Designing a minibinder for a META domain-containing protein

The target is a META domain-containing protein from Altericroceibacterium indicum, and the binder is a helical miniprotein of 67 residues. Every structure and binding effect described here is computed, and none is measured.

Target sequence: MTNKTTKILLGLAPLLLAGCATNSQLTTGDSIRELAGTSWELLTPHTISGNTPKLEKGQYTITFGDNGQLFAKLDCNRGSAQWSQNVTSGGAGSLTISPVAMTKVMCPTGSLDTLLAKQLQDVRSYSISDGLLSLSLQPYGDTIIWRPIRK

Starting binder: DEKRIIRRIIRRLNRRNMRRIRRMLRRALRRMGVDEERIREILLVLNVIGPRRPRTLERIIIQMLNQ

Modelled complex:
């Protein structure tokens, strides 16, 4: 019985050296991307008319993926894009979003799906303040505000 | 109408009176019967936009009340 236990202990020693790969290139303390791994729900849209539709929970969301992918739920449609940021100060910086590749389901009348897909491409900066994400649109600096989605 | 009261409160906002405006706005929204979670969201928007962009703040808060 004791001899089998000794064999098991010998087999485990080499696995402890896996730490070498961990300590070389994987620095988790440096967060260059404040948005990465975050998800947001639309709080205040920007519309040309004074009339905004009633927003349902979870109807419009965006997720900033760790690898530069953005995923959007835009009512009955789903979208994807690439994103990148440069932090200029804590909680703020430039933000670039590529054209949104979106499904083309016909959403109900009054949906913001196509408007938001276009506006995401016009984003040029972000700010996180008081737990809210503000996206600023070129050219007029109009703002879309988002609240965080808890995981 | 009740939204006119809200506009008047927001239009008085400046760098010196933020806490007073927040209290006045909260009280007015409660009198209108606005849900407490919605009031909290409106007050967060007040903090984020602040006194630097008062016309933007007014537009956004009125939009939030219309939802």
């Amino acid at each position: 019985m004791t001899n089998k236990t000794t064999k098991i202990l010998l087999g485990l020693a080499p696995l402890l050296l896996a730490g070498c790969a961990t300590n070389s290139q994987l620095t988790t303390g440096d967060s260059i991307r404040e948005l990465a791994g975050t998800s947001w729900e639309l709080l205040t849209p920007h519309t040309i008319s004074g009339n905004t539709p009633k927003l349902e929970k979870g109807q419009y969301t965006i997720t900033f993926g760790d690898n530069g992918q953005l995923f959007a739920k835009l009512d009955c449609n789903r979208g994807s894009a690439q994103w990148s940021q440069n932090v200029t100060s804590g909680g703020a910086g430039s933000l670039t979003i590529s054209p949104v590749a979106m499904t083309k389901v016909m959403c109900p009348t009054g949906s913001l799906d196509t408007l938001l897909a276009k506006q995401l491409q016009d984003v040029r900066s972000y700010s996180i303040s008081d737990g809210l994400l503000s996206l600023s649109l070129q050219p007029y600096g109009d703002t879309i505000i988002w609240r965080p989605i808890r995981k | 109408d009740e939204k006119r009261i809200i506009r008047r409160i927001i239009r008085r906002l400046n760098r010196r009176n933020m806490r007073r405006i927040r209290r006045m706005l909260r009280r007015a929204l409660r009198r209108m019967g606005v849900d407490e979670e919605r009031i909290r969201e409106i007050l967060l928007v007040l903090n984020v936009i602040g006194p630097r962009r008062p016309r933007t703040l007014e537009r956004i808060i009125i939009q939030m009340l219309n939802q």

The site combines strand residues of the target, including L43, T44, S129, L132, I145 and R147, with loop residues such as P45, T52, L55 and D130. At the start, the binder's third helix lies against target S129, L132, I145 and R147, while its fourth meets target L43 and T44. Each variant is made from the best design so far, called the baseline, and compared with it.

1. Could R15P + E41D weaken the predicted interaction with the target? Yes, the prediction is weaker binding. Binder R15 lies in a loop with no lasting target contact, while E41, in the third helix, forms a salt bridge with target R147. Aspartate keeps the charge on a shorter reach, and proline restricts the backbone. The variant has no reliable pose, so either mutation could be responsible, and neither is kept.

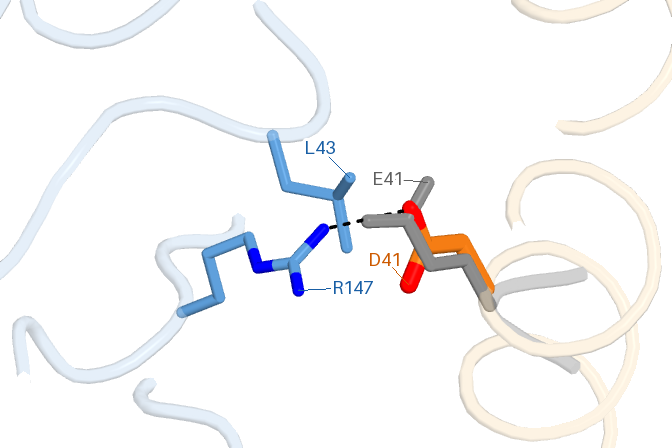
E41D beside target L43 and R147, with the old side chain in gray, the new one in orange and target residues in blue. In every panel, a dashed line is a polar contact in that particular model; the discussion ignores those that don't recur across predictions.

2. Relative to the baseline, would V48L + M64V be expected to raise or lower binding? Lower it, most likely by a lot. Binder V48, in the third helix, rests on target S129 and L132, and M64, in the fourth, rests on target L43 and T44. The variant cannot be placed with confidence. Leucine may crowd the first patch, or valine may fall short of the second. Both mutations are dropped.

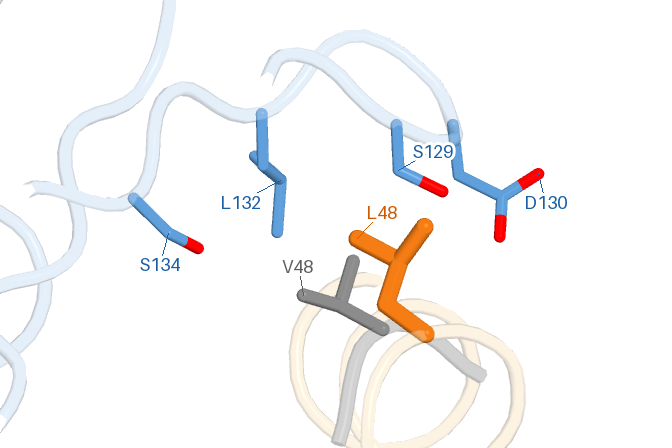
V48L laid onto the earlier design's pose, with target S129, D130, L132 and S134.

3. What would you expect if T56S + Q63F were applied to the binder? Expect stronger binding, probably. Both positions are in the fourth helix, and 56 makes no steady target contact with either side chain. Binder Q63 only grazes the target, whereas F63 packs against target P45, I48, T52 and L55. Elsewhere, binder N47 gains a hydrogen bond to target D130, and binder Q67 trades packing on target L55 for a hydrogen bond to its backbone. An aromatic ring covering a largely nonpolar patch is the likelier cause, though it is not tested alone. Both mutations join the baseline.

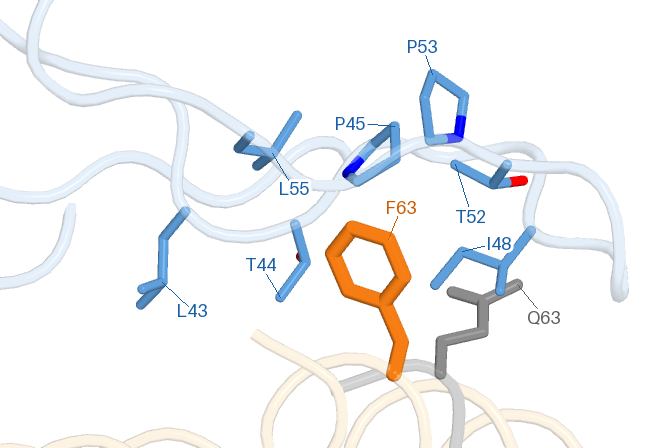
Q63F with target residues including P45, I48, T52 and L55.

4. How does N47Y alter the way the binder recognises the target? Recognition is predicted to worsen. Binder N47, in the third helix, hydrogen-bonds to target D130, but tyrosine only brushes that residue. Its hydroxyl sits at the end of a long, rigid side chain and probably cannot take the small amide's place. N47 stays.

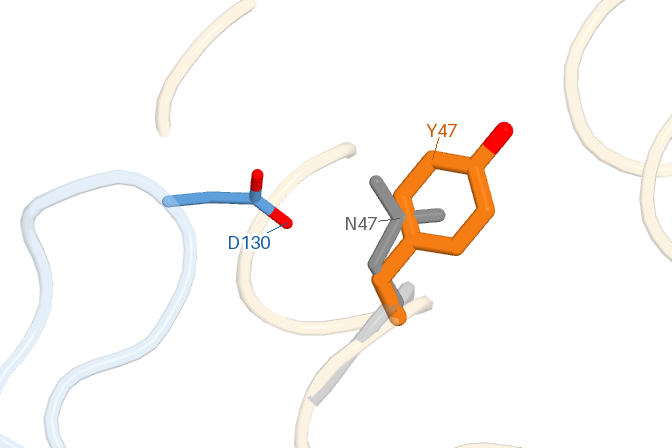
N47Y beside target D130.

5. Is the M64Y variant worth synthesizing, judging by its predicted affinity? No, it is expected to bind much worse. The binder's flexible methionine lies against target L43 and T44, and with tyrosine there is no trustworthy pose. A stiff ring with a polar tip may fit poorly where methionine can bend to the surface. The earlier valine result, though confounded, also fits a need for this particular shape. M64 stays.

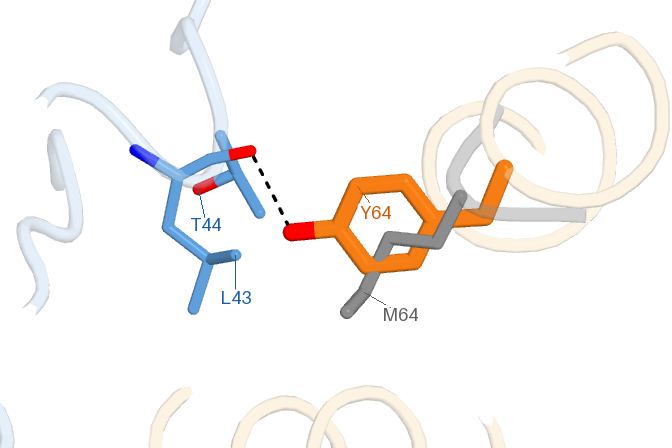
M64Y beside target L43 and T44.

6. Does the V48E variant show enhanced predicted affinity over the baseline? No, predicted affinity is diminished. In this baseline, binder V48 lightly touches target S129, L132, S134 and I145. Glutamate makes a hydrogen bond to target S134, but the bond from binder N47 to target D130 disappears. One new bond may not repay the cost of putting a charge on a partly nonpolar surface. With leucine also part of a losing variant, a small side chain seems to suit this position, and valine remains.

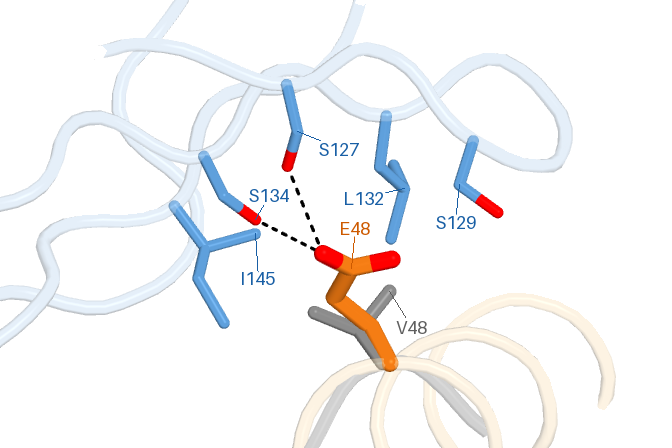
V48E with target S127, S129, L132, S134 and I145.

7. Could E41L weaken the modelled interaction? Unlikely; predicted binding stays similar. Binder E41 packs against target R147 and forms a salt bridge with it, while leucine only skims target L43 and R147. Binder R38 no longer sits near the like charge of target R147, but binder L44 loses its packing on target L132, and binder N47 its bond to target D130. Relief of repulsion may offset these losses, or the salt bridge may be worth little. The baseline keeps E41.

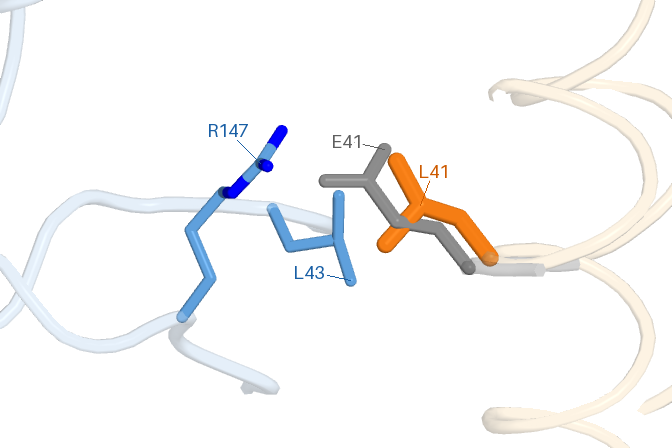
E41L beside target L43 and R147.

8. Would N47D be expected to raise or lower binding relative to the baseline? Lower it, most likely. Aspartate is about the size of asparagine, but it replaces the hydrogen bond to target D130 with two negative charges close together. Like tyrosine, it fails to keep that bond, and it probably adds repulsion as well. The mutation is discarded.

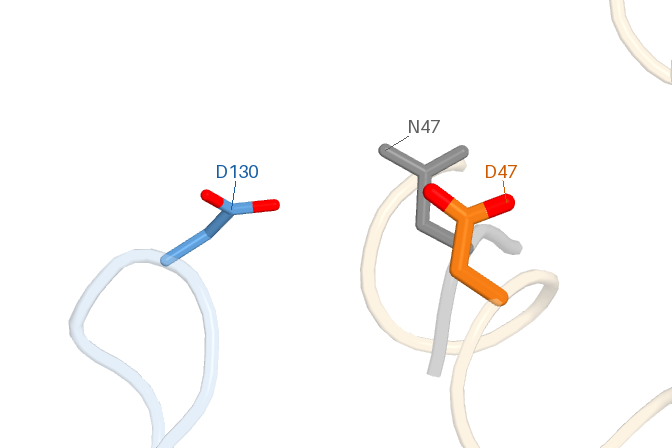
N47D beside target D130.

9. What would you expect from putting V45M into the binder? Expect much weaker binding. Binder V45, in the third helix, makes only light contact with target L43, L132 and I145, which might suggest room to grow. Yet the methionine variant has no dependable pose. The longer side chain may prop the helix away from the target's strands, so light contact need not mean spare space. V45 is retained.

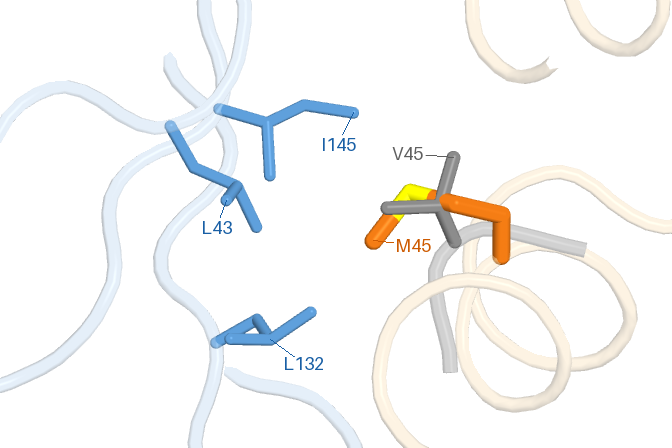
V45M with target L43, L132 and I145.

10. How does E41D + F63Q change recognition of the target? It worsens sharply in the prediction, and no convincing pose emerges. The variant shortens the binder side chain that pairs with target R147 and removes the ring that covers target P45, I48, T52 and L55. Losing the ring is a plausible cause, since it arrived with an improvement. However, E41D is now in a second losing variant and cannot be cleared. Neither mutation is kept.

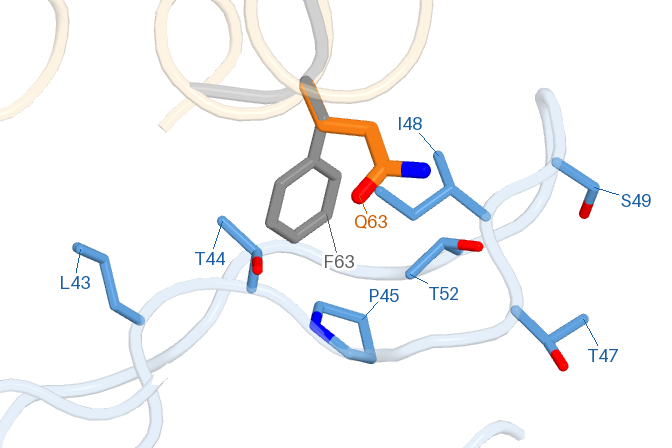
F63Q laid onto the earlier design's pose, with target residues including T44, P45, I48 and T52.

11. Is L44R worth synthesizing, going by its computed affinity? Yes, it is predicted to bind better. Binder position 44, in the third helix, packs against target D130 and L132 with either leucine or arginine, so the contacts do not explain the gain. Arginine's long stem may preserve the packing while its positive charge complements target D130, although no salt bridge appears. R44 enters the baseline.

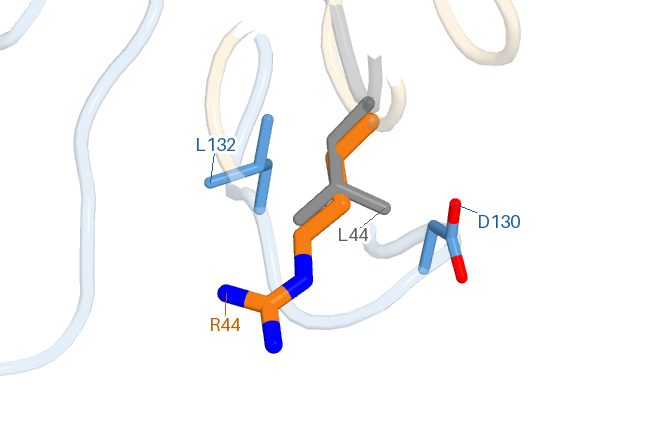
L44R beside target D130 and L132.

12. Does F63H + Q67K show enhanced computed affinity over the baseline? No, computed affinity is greatly diminished. Binder F63 packs against target T44, P45, I48, T52 and L55. Binder Q67, the last residue of the chain, leans on target K54 and hydrogen-bonds to the backbone of target L55. The variant's pose is too uncertain to read. Histidine is smaller and more polar than phenylalanine, and lysine may be repelled by target K54, so either could do the damage. Both are rejected.

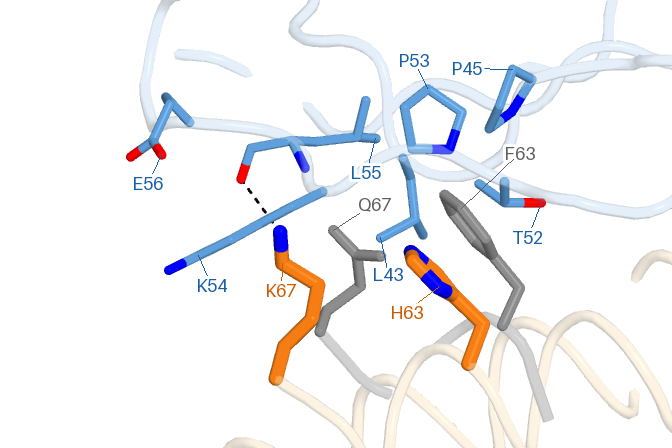
F63H + Q67K with target residues including P45, T52, K54 and L55.

13. Could M24E + I60H weaken the modelled interaction? Unlikely; the pair is predicted to strengthen it greatly. Binder position 24, in the second helix, has no steady target contact before or after. In the fourth helix, binder I60 packs against target T44 and I48. H60 still rests on target T44, and it hydrogen-bonds to that residue and to the backbone of target P45 and T143. Binder Q67 adds a backbone hydrogen bond to target K54, while binder R53 loses a salt bridge with target D142 and binder F63 leaves target I48. A ring that both packs and satisfies polar groups is the likeliest explanation, but M24E may also contribute. Both are carried forward.

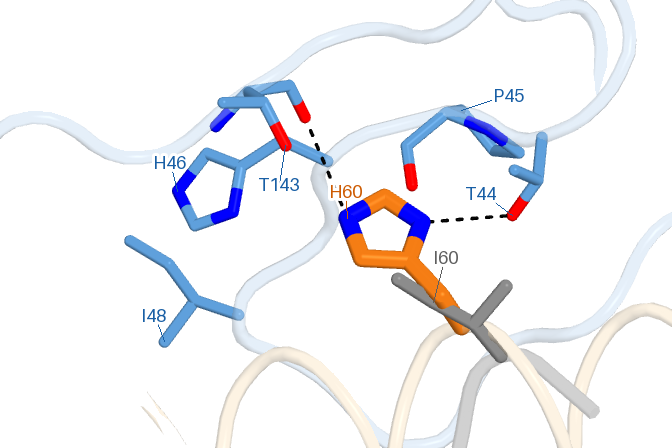
I60H with target T44, P45, H46, I48 and T143.

14. Relative to the baseline, is E41N expected to raise or lower binding? Neither; it likely leaves predicted binding about the same. The salt bridge from binder position 41 to target R147 goes, and asparagine packs against target L43 instead. Binder E37 takes over the salt bridge, and binder R38 is no longer close to target R147. Together with the leucine result, this suggests that position 41 need not carry a charge. With nothing gained, E41 stays.

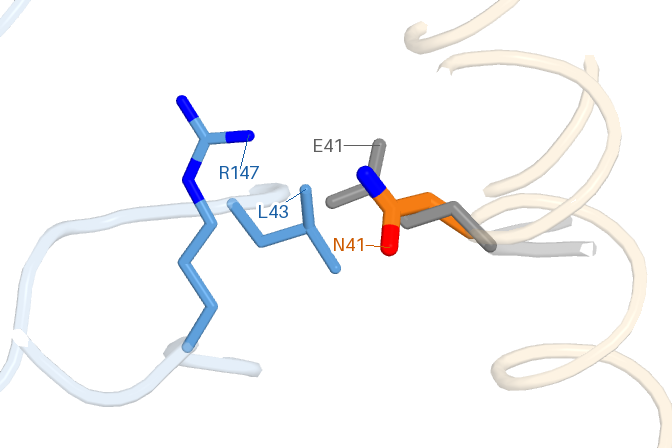
E41N beside target L43 and R147.

15. What would you expect if the binder carried N47Q + Q67R? Expect weaker binding, probably. Binder Q47 lies against target D130 without asparagine's hydrogen bond. Binder Q67 hydrogen-bonds to the backbone of target P53 and L55 and has a backbone hydrogen bond with target K54, whereas R67 just grazes target L55. Binder R44 also loses its packing on target D130, and binder R53 its bond to the backbone of target Y140. Both new side chains may be too long for the original bonds, but their effects cannot be separated. Neither is kept.

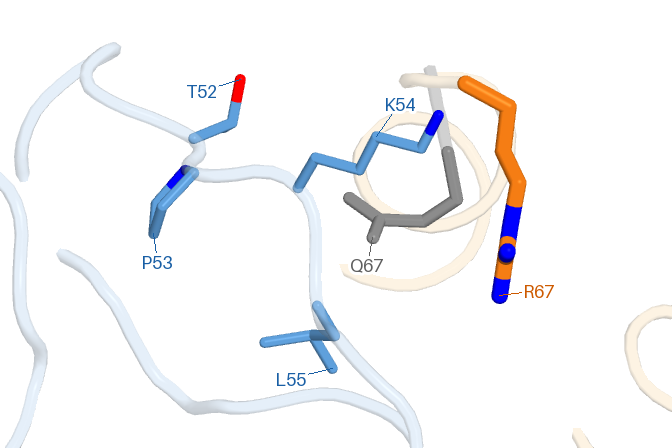
Q67R with target T52, P53, K54 and L55.

16. How does N66K alter recognition of the target? Predicted recognition is essentially unchanged. Binder N66, in the fourth helix, makes faint contact with target T52 and K54. Lysine packs against target T52, while binder R53 loses its bond to the backbone of target Y140. These changes may cancel, or this peripheral position may matter little. N66 stays.

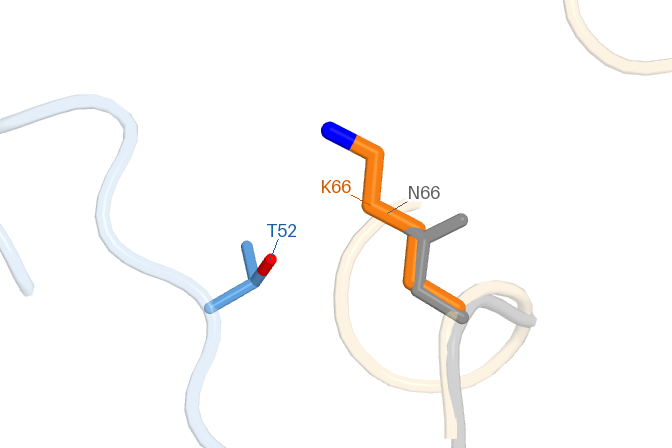
N66K beside target T52.

The best design overall is the baseline set by variant 13, carrying M24E + L44R + T56S + I60H + Q63F. It has a confidently modelled interface and is predicted to bind far better than the start.

Final binder: DEKRIIRRIIRRLNRRNMRRIRRELRRALRRMGVDEERIREILRVLNVIGPRRPRSLERHIIFMLNQ

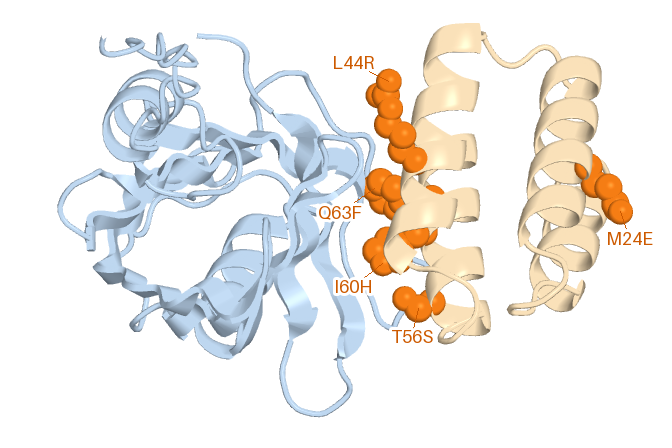
The whole final complex, with the target in pale blue, the binder in pale orange and side chains that differ from the start as orange spheres.

On the binder's fourth helix, the predictions favor histidine at 60 to hydrogen-bond around target T44, phenylalanine at 63 to cover target P45, T52 and L55, and flexible methionine at 64 against target L43 and T44. Just beyond, they favor glutamine at 67 to engage the target's loop backbone. The evidence for positions 60, 63 and 67 comes only from paired mutations.

On the third helix, they favor compact valines at 45 and 48 over target I145 and L132, with arginine at 44 and hydrogen-bonding asparagine at 47 beside target D130. Binder I49, R53 and R59 also contact the target but are untested. Binder position 41 is predicted to tolerate leucine or asparagine, and 66 to tolerate lysine.

The predictions argue against added bulk at binder 45, a rigid ring at 47 or 64, and negative charge at 47 or 48. Less firmly, they disfavor aspartate at 41, polar replacements for F63, and long positive side chains at 67.